Side-chain substitutions in a minibinder against bacterial shikimate kinase

The site on bacterial shikimate kinase considered here posed a mixed chemical problem. Its helices presented hydrophobic and aromatic side chains among lysines and arginines, so a binder had to cover nonpolar surface while accommodating positive charge. All structures and outcomes below were computed by structure prediction, and none was measured in the laboratory.

Target sequence: MKSFCFIGLPHSGKSLFGRKISSIINKKYIDTDNIIKKKFNNNNLNDIILNKGEKQYLKEESKVIKHINKNNIILSTGGSAIYCKDGMNHIKNNLNCEIIYLKLSLKEFNNRLIDYNSRGIINPNNLSINNLYEERVYLYNMYKDISFDADNKVELYRKLIKYFN

Starting binder, 84 residues: VKVTLKSEAQYEKLKEIVRKAIEKREERGASEEDYELMLLFIMTSQGESIEELKEDIVEFYDDDDDEDLEDFFSDLDDLFGSDD

Co-folded model of the target and the binder:
């Protein structure tokens, strides 16, 4: 039984589409951001990041990922999971997930940051938004098994339905 | 209660319900894309419980101030709770 993991930038639709696809194909849905929120009894992920600092947050994120021990799942991770090498190795090798990258263009990423709160984006090297984008795209491409263009939400959803057919 | 569309009349009513809900959010940036996506979400939810659908809709609406969401859920309850 195959498992799948959605990765991508904030607002790429990982949770939205991951949850919906899991319902359609009747697989258990796991969202690591929700596990983190529950673990620290705080519904605001940005508060958790601020209180712990980025390095400790990434350690906690990696722990959460590595404690997942289920097969036949749909998994969604936070946008920062690709900074957690041990976590990503666990997803690929221990959970045996196919890793699906929901790919935003730079233009659309910037547009969605303007429309949504950009505070709380993990930025370990303190890069400009454009350079952070390039760093993250490199890392997402390094881990992915397949990608889908996420700039148009309707087209993305139609492609995902067809893929999970 | 399950999400079930049994007639063209229910589908037309669903389109009206979704259009109304999305139009209330146009000031917050909602668009024709959001209308199309929401309609597609509901159409691909046939056979699911309405409570499962509502959870997906909450994720779609991304935790905004939700008097509008209560109205939308009420309209969906009425649509899918009616017998043909």
């Amino acid at each position: 039984m195959k498992s799948f993991c959605f990765i991508g930038l904030p607002h790429s639709g990982k949770s939205l589409f991951g949850r919906k696809i899991s319902s359609i194909i009747n697989k258990k849905y796991i969202d690591t951001d929700n596990i983190i929120k529950k673990k620290f009894n705080n519904n605001n992920l940005n508060d958790i990041i601020l209180n712990k600092g980025e390095k400790q947050y990434l350690k906690e994120e990696s722990k959460v990922i590595k404690h997942i021990n289920k097969n036949n799942i749909i998994l969604s991770t936070g946008g920062s999971a690709i900074y957690c090498k041990d976590g990503m190795n666990h997803i690929k090798n221990n959970l045996n997930c196919e890793i699906i990258y929901l790919k935003l263009s730079l233009k659309e990423f910037n547009n969605r940051l303007i429309d949504y709160n950009s505070r709380g984006i993990i930025n370990p090297n303190n890069l400009s938004i454009n350079n952070l984008y390039e760093e993250r795209v490199y890392l997402y491409n390094m881990y992915k098994d397949i990608s889908f263009d996420a700039d148009n939400k309707v087209e993305l959803y139609r492609k995902l339905i067809k893929y999970f057919n | 209660v399950k999400v079930t569309l049994k007639s063209e009349a229910q589908y037309e009513k669903l389109k009206e319900i979704v259009r109304k809900a999305i139009e209330k959010r146009e000031e917050r940036g909602a668009s024709e894309e959001d209308y199309e996506l929401m309609l597609l979400f509901i159409m691909t939810s046939q056979g699911e419980s309405i409570e499962e659908l509502k959870e997906d809709i909450v994720e779609f609406y991304d935790d905004d101030d939700d008097e509008d969401l209560e109205d939308f859920f009420s309209d969906l309850d009425d649509l899918f709770g009616s017998d043909d």

In the starting model, the binder's second helix laid Leu37, Leu40 and Phe41 against a target surface that included Phe17 and Tyr157. Its third helix brought Glu55 and Asp56 to the target's Arg19, and Phe60 to the target's Leu16. Each variant was made from the running best and compared with it. Substitutions always refer to the binder.

1. L14F+F41M+D62S ranked far worse and was set aside. Binder Phe41 had rested against the target's Leu16, Phe17, Lys20 and Tyr157, whereas Leu14 had no steady contact and Asp62 only grazed target Tyr116. The variant could not be placed reliably. Exchanging a broad aromatic ring for flexible methionine was a plausible cause, but the three substitutions were not separated.

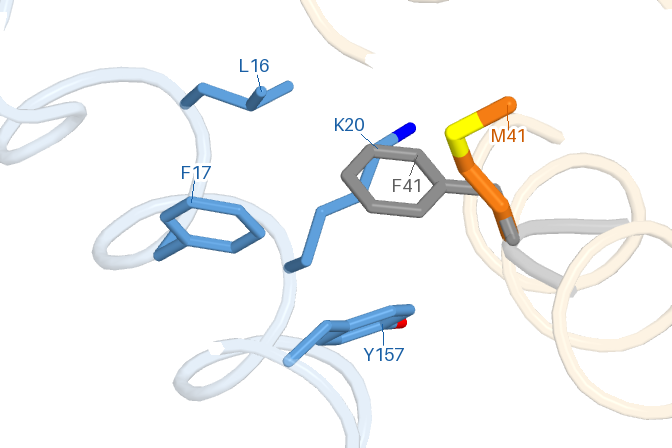
F41M beside target Leu16, Phe17, Lys20 and Tyr157, with the old side chain in gray, the new one in orange and target residues in blue. Throughout, dashed lines are the polar contacts of just the one model drawn; the discussion ignores those that don't recur across predictions.

2. F60A was predicted to be harmful, and the starting design was retained. Alanine in the third helix still touched target Leu16, as phenylalanine had. The neighboring binder Glu59, however, left Leu16 for target Arg19 and came close to the like charge of target Asp31. A methyl group probably offered too little hydrophobic surface at this position.

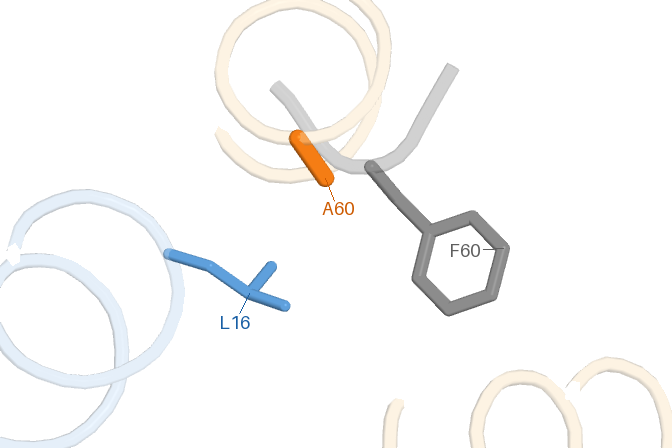
F60A beside target Leu16.

3. L40W+T44I was expected to be a much weaker binder and was discarded. In the second helix, Leu40 had lain against target Tyr157 and Arg158, and Thr44 had hydrogen-bonded to Tyr157. Tryptophan added considerable bulk, while isoleucine removed a hydroxyl group. Either might explain why no dependable complex was predicted.

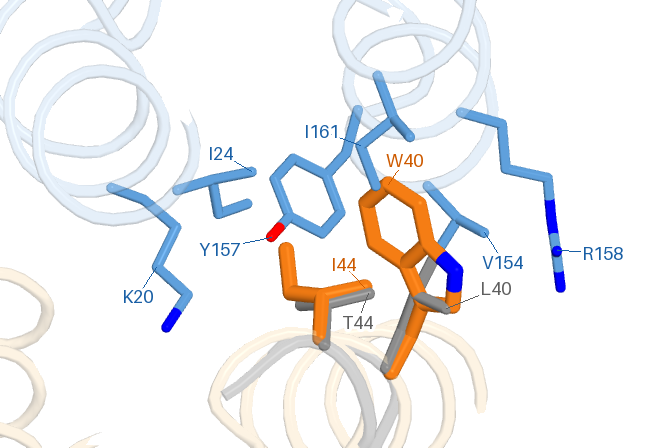
L40W+T44I laid onto the earlier design's pose, near target Lys20, Ile24, Tyr157, Arg158 and Ile161.

4. With L37G+L40F the design ranked far worse, and neither substitution was kept. Binder Leu37 had contacted the target's Phe17, Lys153, Val154 and Tyr157. Glycine removed that side chain and tends to loosen helices, while phenylalanine enlarged position 40 one turn away. The binding arrangement became uncertain, leaving the contribution of each unknown.

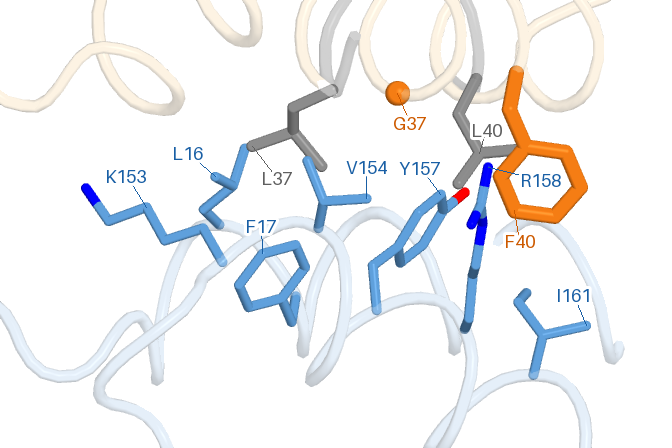
L37G+L40F among target Phe17, Lys153, Val154, Tyr157 and Arg158.

5. D56R alone was predicted to be very harmful and was dropped. Asp56, in the binder's third helix, had formed salt bridges with target Arg19 and Lys20. Arginine put a positive charge where these basic residues had found a negative partner. Lost attraction and added repulsion were the likely reasons that the model no longer settled on a pose.

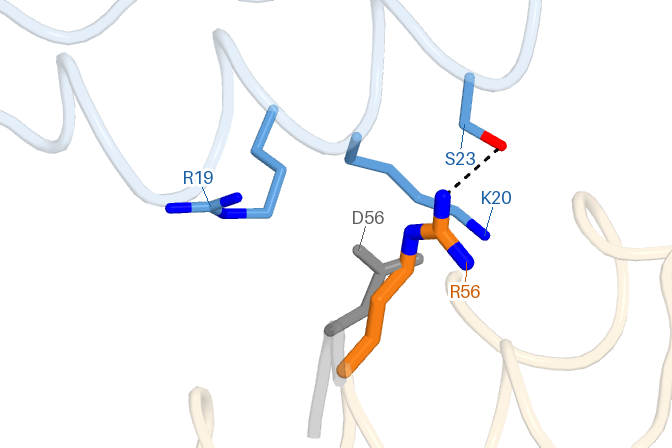
D56R beside target Arg19, Lys20 and Ser23.

6. F60L ranked far better and became the running best. Whereas Phe60 had lain against target Leu16, Leu60 met the target's Phe17, Lys153, Val154 and Tyr157, and the binder as a whole shifted. Binder Leu37 gave up Phe17 and Lys153, gaining contact with Arg158 and a backbone hydrogen bond to Tyr157. Binder Glu33 also moved from Lys153 to Arg158. Leucine, smaller than phenylalanine but more substantial than alanine, appeared to suit this hydrophobic patch and allow a more favorable seating of both helices.

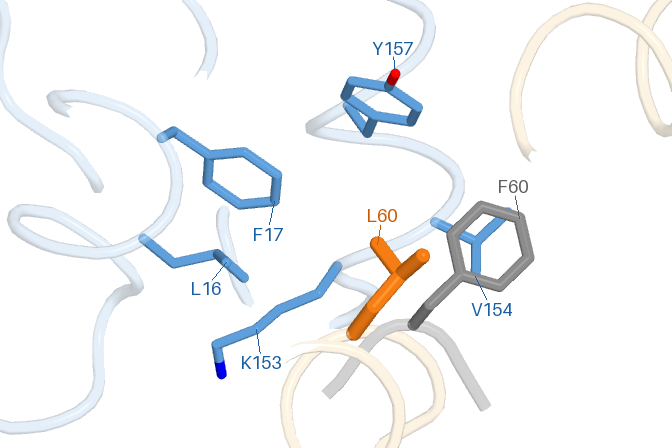
F60L with the old binder laid onto the new pose, near target Leu16, Phe17, Lys153, Val154 and Tyr157.

7. For E33S+D56R+D62P, much weaker binding was expected, so the running best stood. In the shifted pose, binder Glu33, Asp56 and Asp62 had formed salt bridges with target Arg158, Arg19 and Arg112, respectively, although Asp62 also lay near the like-charged target Glu108. The variant removed these carboxylates and yielded no trustworthy complex. D56R had been damaging by itself and may have sufficed here.

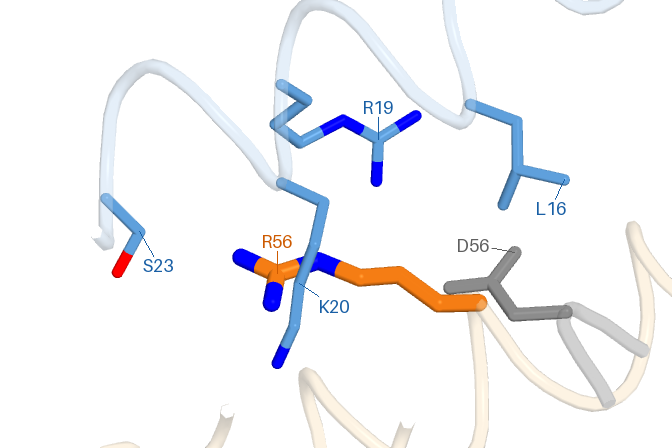
D56R near target Leu16, Arg19, Lys20 and Ser23.

8. L40W+F41L+E59L ranked far worse and was not carried forward. Binder Leu40 had by now come to rest against target Ile24 and Ile161. Phe41 had covered target Leu16, Lys20 and Tyr157, and Glu59 had touched target Leu16 and Lys153. All the replacements were hydrophobic, yet the variant could not be positioned with confidence, suggesting that shape or charge mattered as well as nonpolar character.

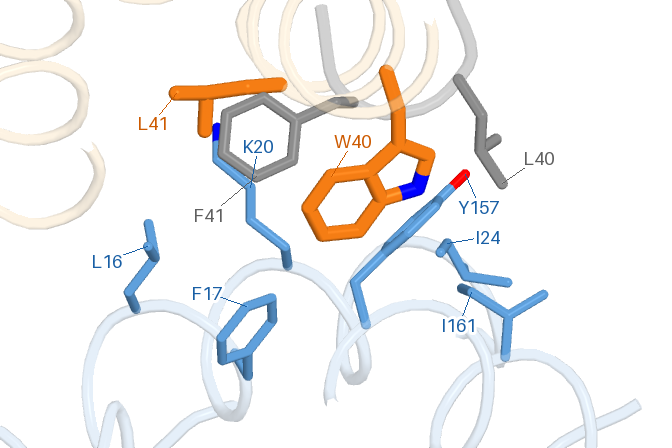
L40W+F41L near target Leu16, Phe17, Lys20, Ile24, Tyr157 and Ile161.

9. The prediction for L37Y+L60R was that it would be severely harmful, and it was abandoned. Arginine introduced a charge at binder position 60, where leucine had nestled among target Phe17, Val154, Tyr157 and the positively charged Lys153. Tyrosine put a larger ring where Leu37 had met target Tyr157 and Arg158. No reliable arrangement emerged, and either substitution could have been responsible.

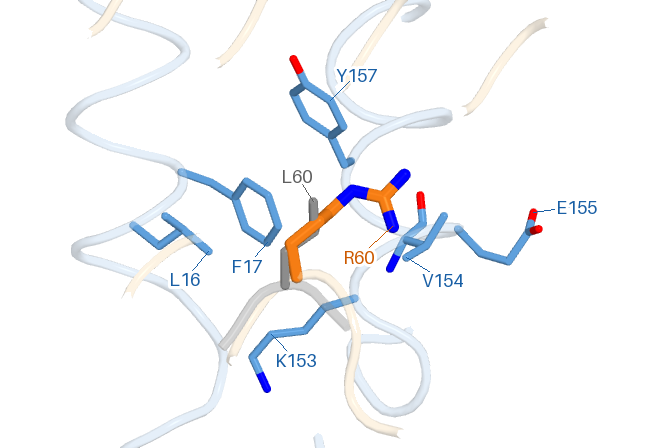
L60R laid onto the earlier design's pose, near target Leu16, Phe17, Lys153, Val154 and Tyr157.

10. E33R+L40Y+L60F also ranked far worse, leaving the running best unchanged. Binder Arg33 faced target Arg158 with a like charge in place of the former salt bridge. Tyr40 and Phe60 reached the same target residues as the leucines they replaced. However, the backbones of binder Leu37 and Phe41 lost their hydrogen bonds to target Tyr157, and binder Thr44 lost its bond to target Lys20. Repulsion, added bulk or both may have unseated the second helix.

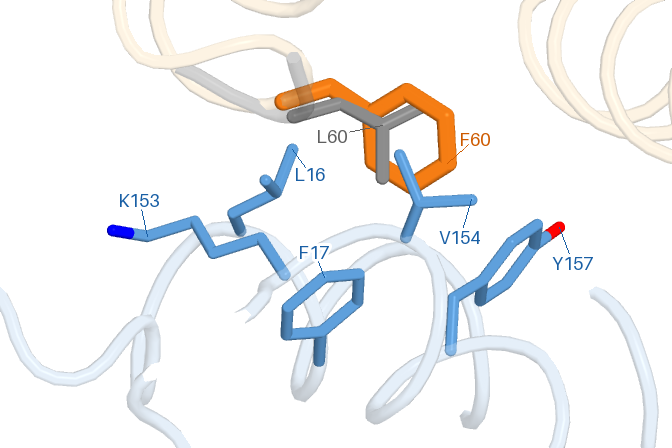
L60F among target Leu16, Phe17, Lys153, Val154 and Tyr157.

11. T44S+E52Q was expected to be a stronger binder and took over as the running best. Binder Thr44 had hydrogen-bonded to target Lys20 and touched Ser23 and Ile24. Ser44 stayed against Ile24 and made a backbone hydrogen bond with Ser23. Position 52 went from no steady contact to a marginal one with target Arg19. Target Lys20 lost its hydrogen bond to the backbone of binder Phe41 but gained salt bridges with binder Glu48 and Asp56. This rearrangement may have underlain the gain, which could not be assigned to either substitution.

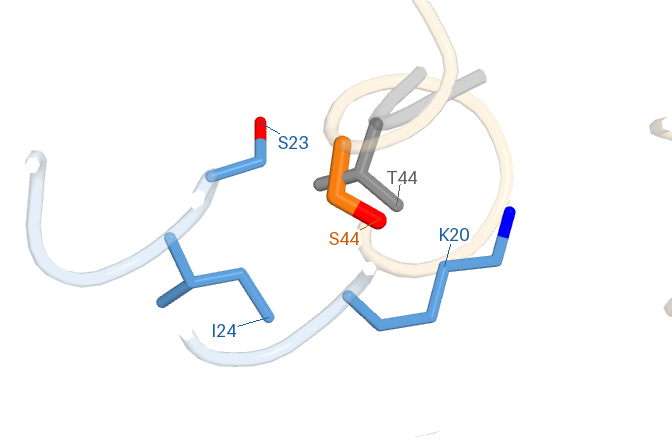
T44S beside target Lys20, Ser23 and Ile24.

12. S45D+Y61F ranked worse and was not adopted. Binder Asp45 replaced serine's hydrogen bond to target Lys20 with a salt bridge, and Phe61 touched target Val154 as tyrosine had. Binder Glu48, meanwhile, lost its salt bridges with target Arg19 and Lys20. The added carboxylate may have displaced an existing partner from this basic patch, although the loss of the tyrosine hydroxyl could also have contributed.

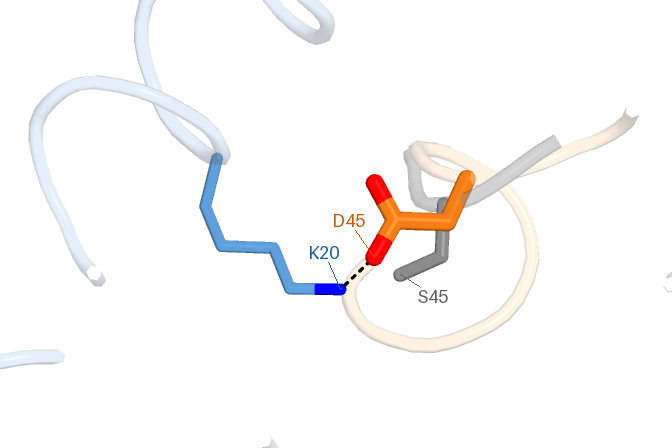
S45D beside target Lys20.

13. By itself, L40F was predicted to be strongly harmful, so leucine stayed. The ring still met target Ile24 and Ile161, but binder Leu37 lost contact with Ile161, and the backbone hydrogen bonds from binder Leu37 and Phe41 to target Tyr157 disappeared. The larger side chain probably wedged the second helix away from the target. This reading fitted every earlier variant with an aromatic residue at position 40, including the loss of those same bonds when tyrosine was present.

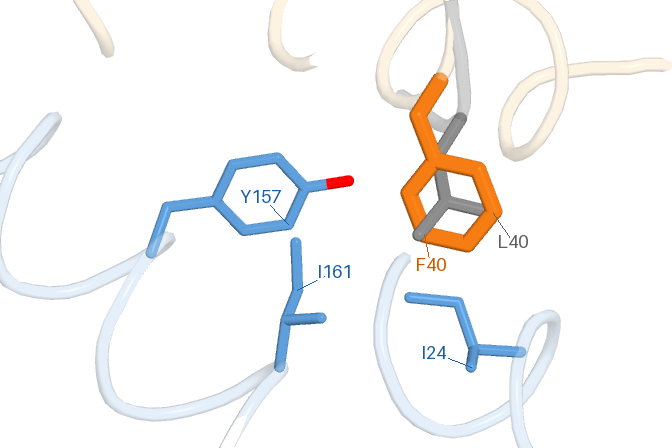
L40F near target Ile24, Tyr157 and Ile161.

14. Far weaker binding was expected for F41E, which was rejected. Binder Phe41 had covered target Leu16, Lys20 and Tyr157, with its backbone hydrogen-bonded to Tyr157. With glutamate, no convincing complex was predicted. Although Lys20 offered a possible ionic partner, the position apparently needed a large nonpolar face more than a negative charge.

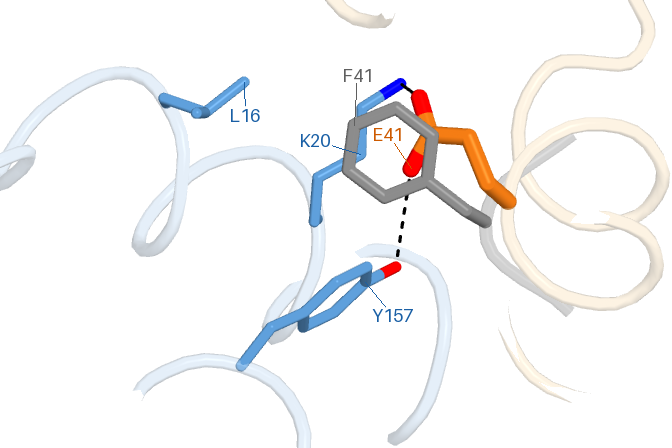
F41E near target Leu16, Lys20 and Tyr157.

15. R28K+M43K+Q46E ranked better and became the new running best. Positions 28 and 46 lay in binder loops and position 43 in the second helix, and none made steady contact with the target before or after substitution. Elsewhere, binder Glu59 gained contact with target Lys153, but it had also done so in variants that ranked worse. The contacts therefore did not explain the improvement.

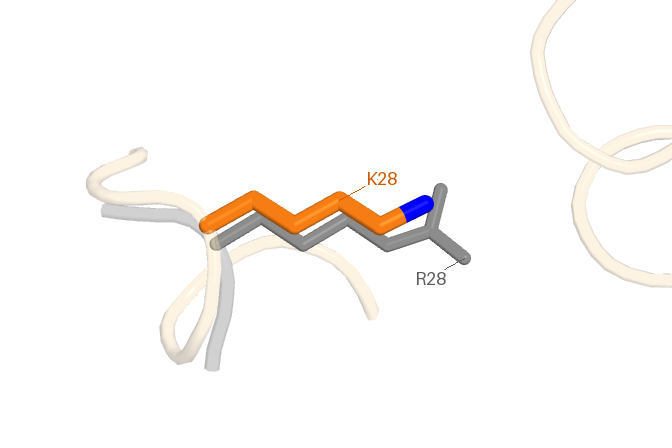
R28K, with no target residue close enough to be drawn.

16. E33R+Q52Y+E59K was predicted to be highly harmful and was not kept. Binder Glu33 had paired with target Arg158, Glu59 had lain against target Leu16 and Lys153, and Gln52 had only brushed target Arg19. The variant reversed the charge of both glutamates beside basic target residues and could not be placed with any certainty. Repulsion was a reasonable inference, though an effect of the tyrosine could not be excluded.

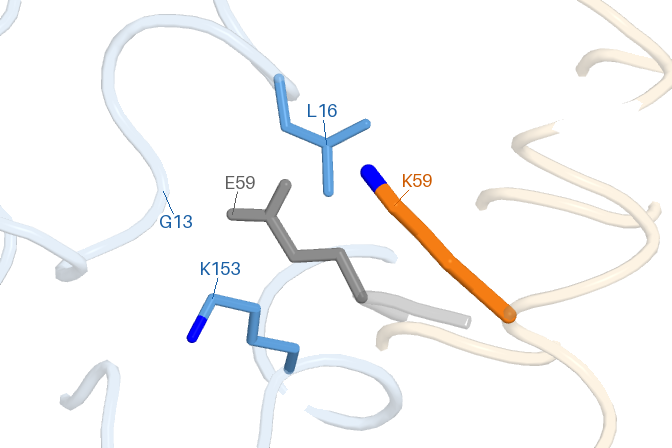
E59K laid onto the earlier design's pose, near target Gly13, Leu16 and Lys153.

The best design overall was variant 15, which carried R28K+M43K+T44S+Q46E+E52Q+F60L. It ranked far better than the starting design, and its interface was predicted with confidence.

Final sequence: VKVTLKSEAQYEKLKEIVRKAIEKREEKGASEEDYELMLLFIKSSEGESIEQLKEDIVELYDDDDDEDLEDFFSDLDDLFGSDD

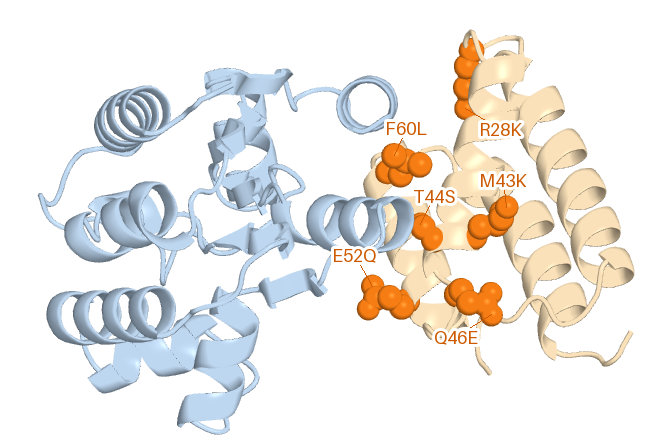
The whole final complex, with the target in pale blue, the binder in pale orange and side chains that differ from the start as orange spheres.

Taken together, the predictions favored a hydrophobic center of closely matched size. They preferred leucine at binder position 60, against target Phe17, Lys153, Val154 and Tyr157, and leucine at position 40, against target Ile24 and Ile161. Binder Phe41 covered target Leu16, Lys20 and Tyr157, while binder Leu37 met target Tyr157, Arg158 and Ile161, although position 37 was never varied alone. The backbones of Leu37 and Phe41 lay close enough to hydrogen-bond to Tyr157.

Around this center, the predictions favored acidic and small polar side chains. The clearest case was binder Asp56, paired with target Arg19 and Lys20. The final model also had binder Glu33 and Asp34 at target Arg158, Glu48 at target Arg19, and serines at positions 44 and 45 near target Ser23 and Lys20. Single substitutions argued against an aromatic ring at position 40, glutamate at 41, arginine at 56, and alanine or phenylalanine at 60. Combined substitutions suggested, less firmly, avoiding positive charge at positions 33, 59 and 60 and a further carboxylate at 45.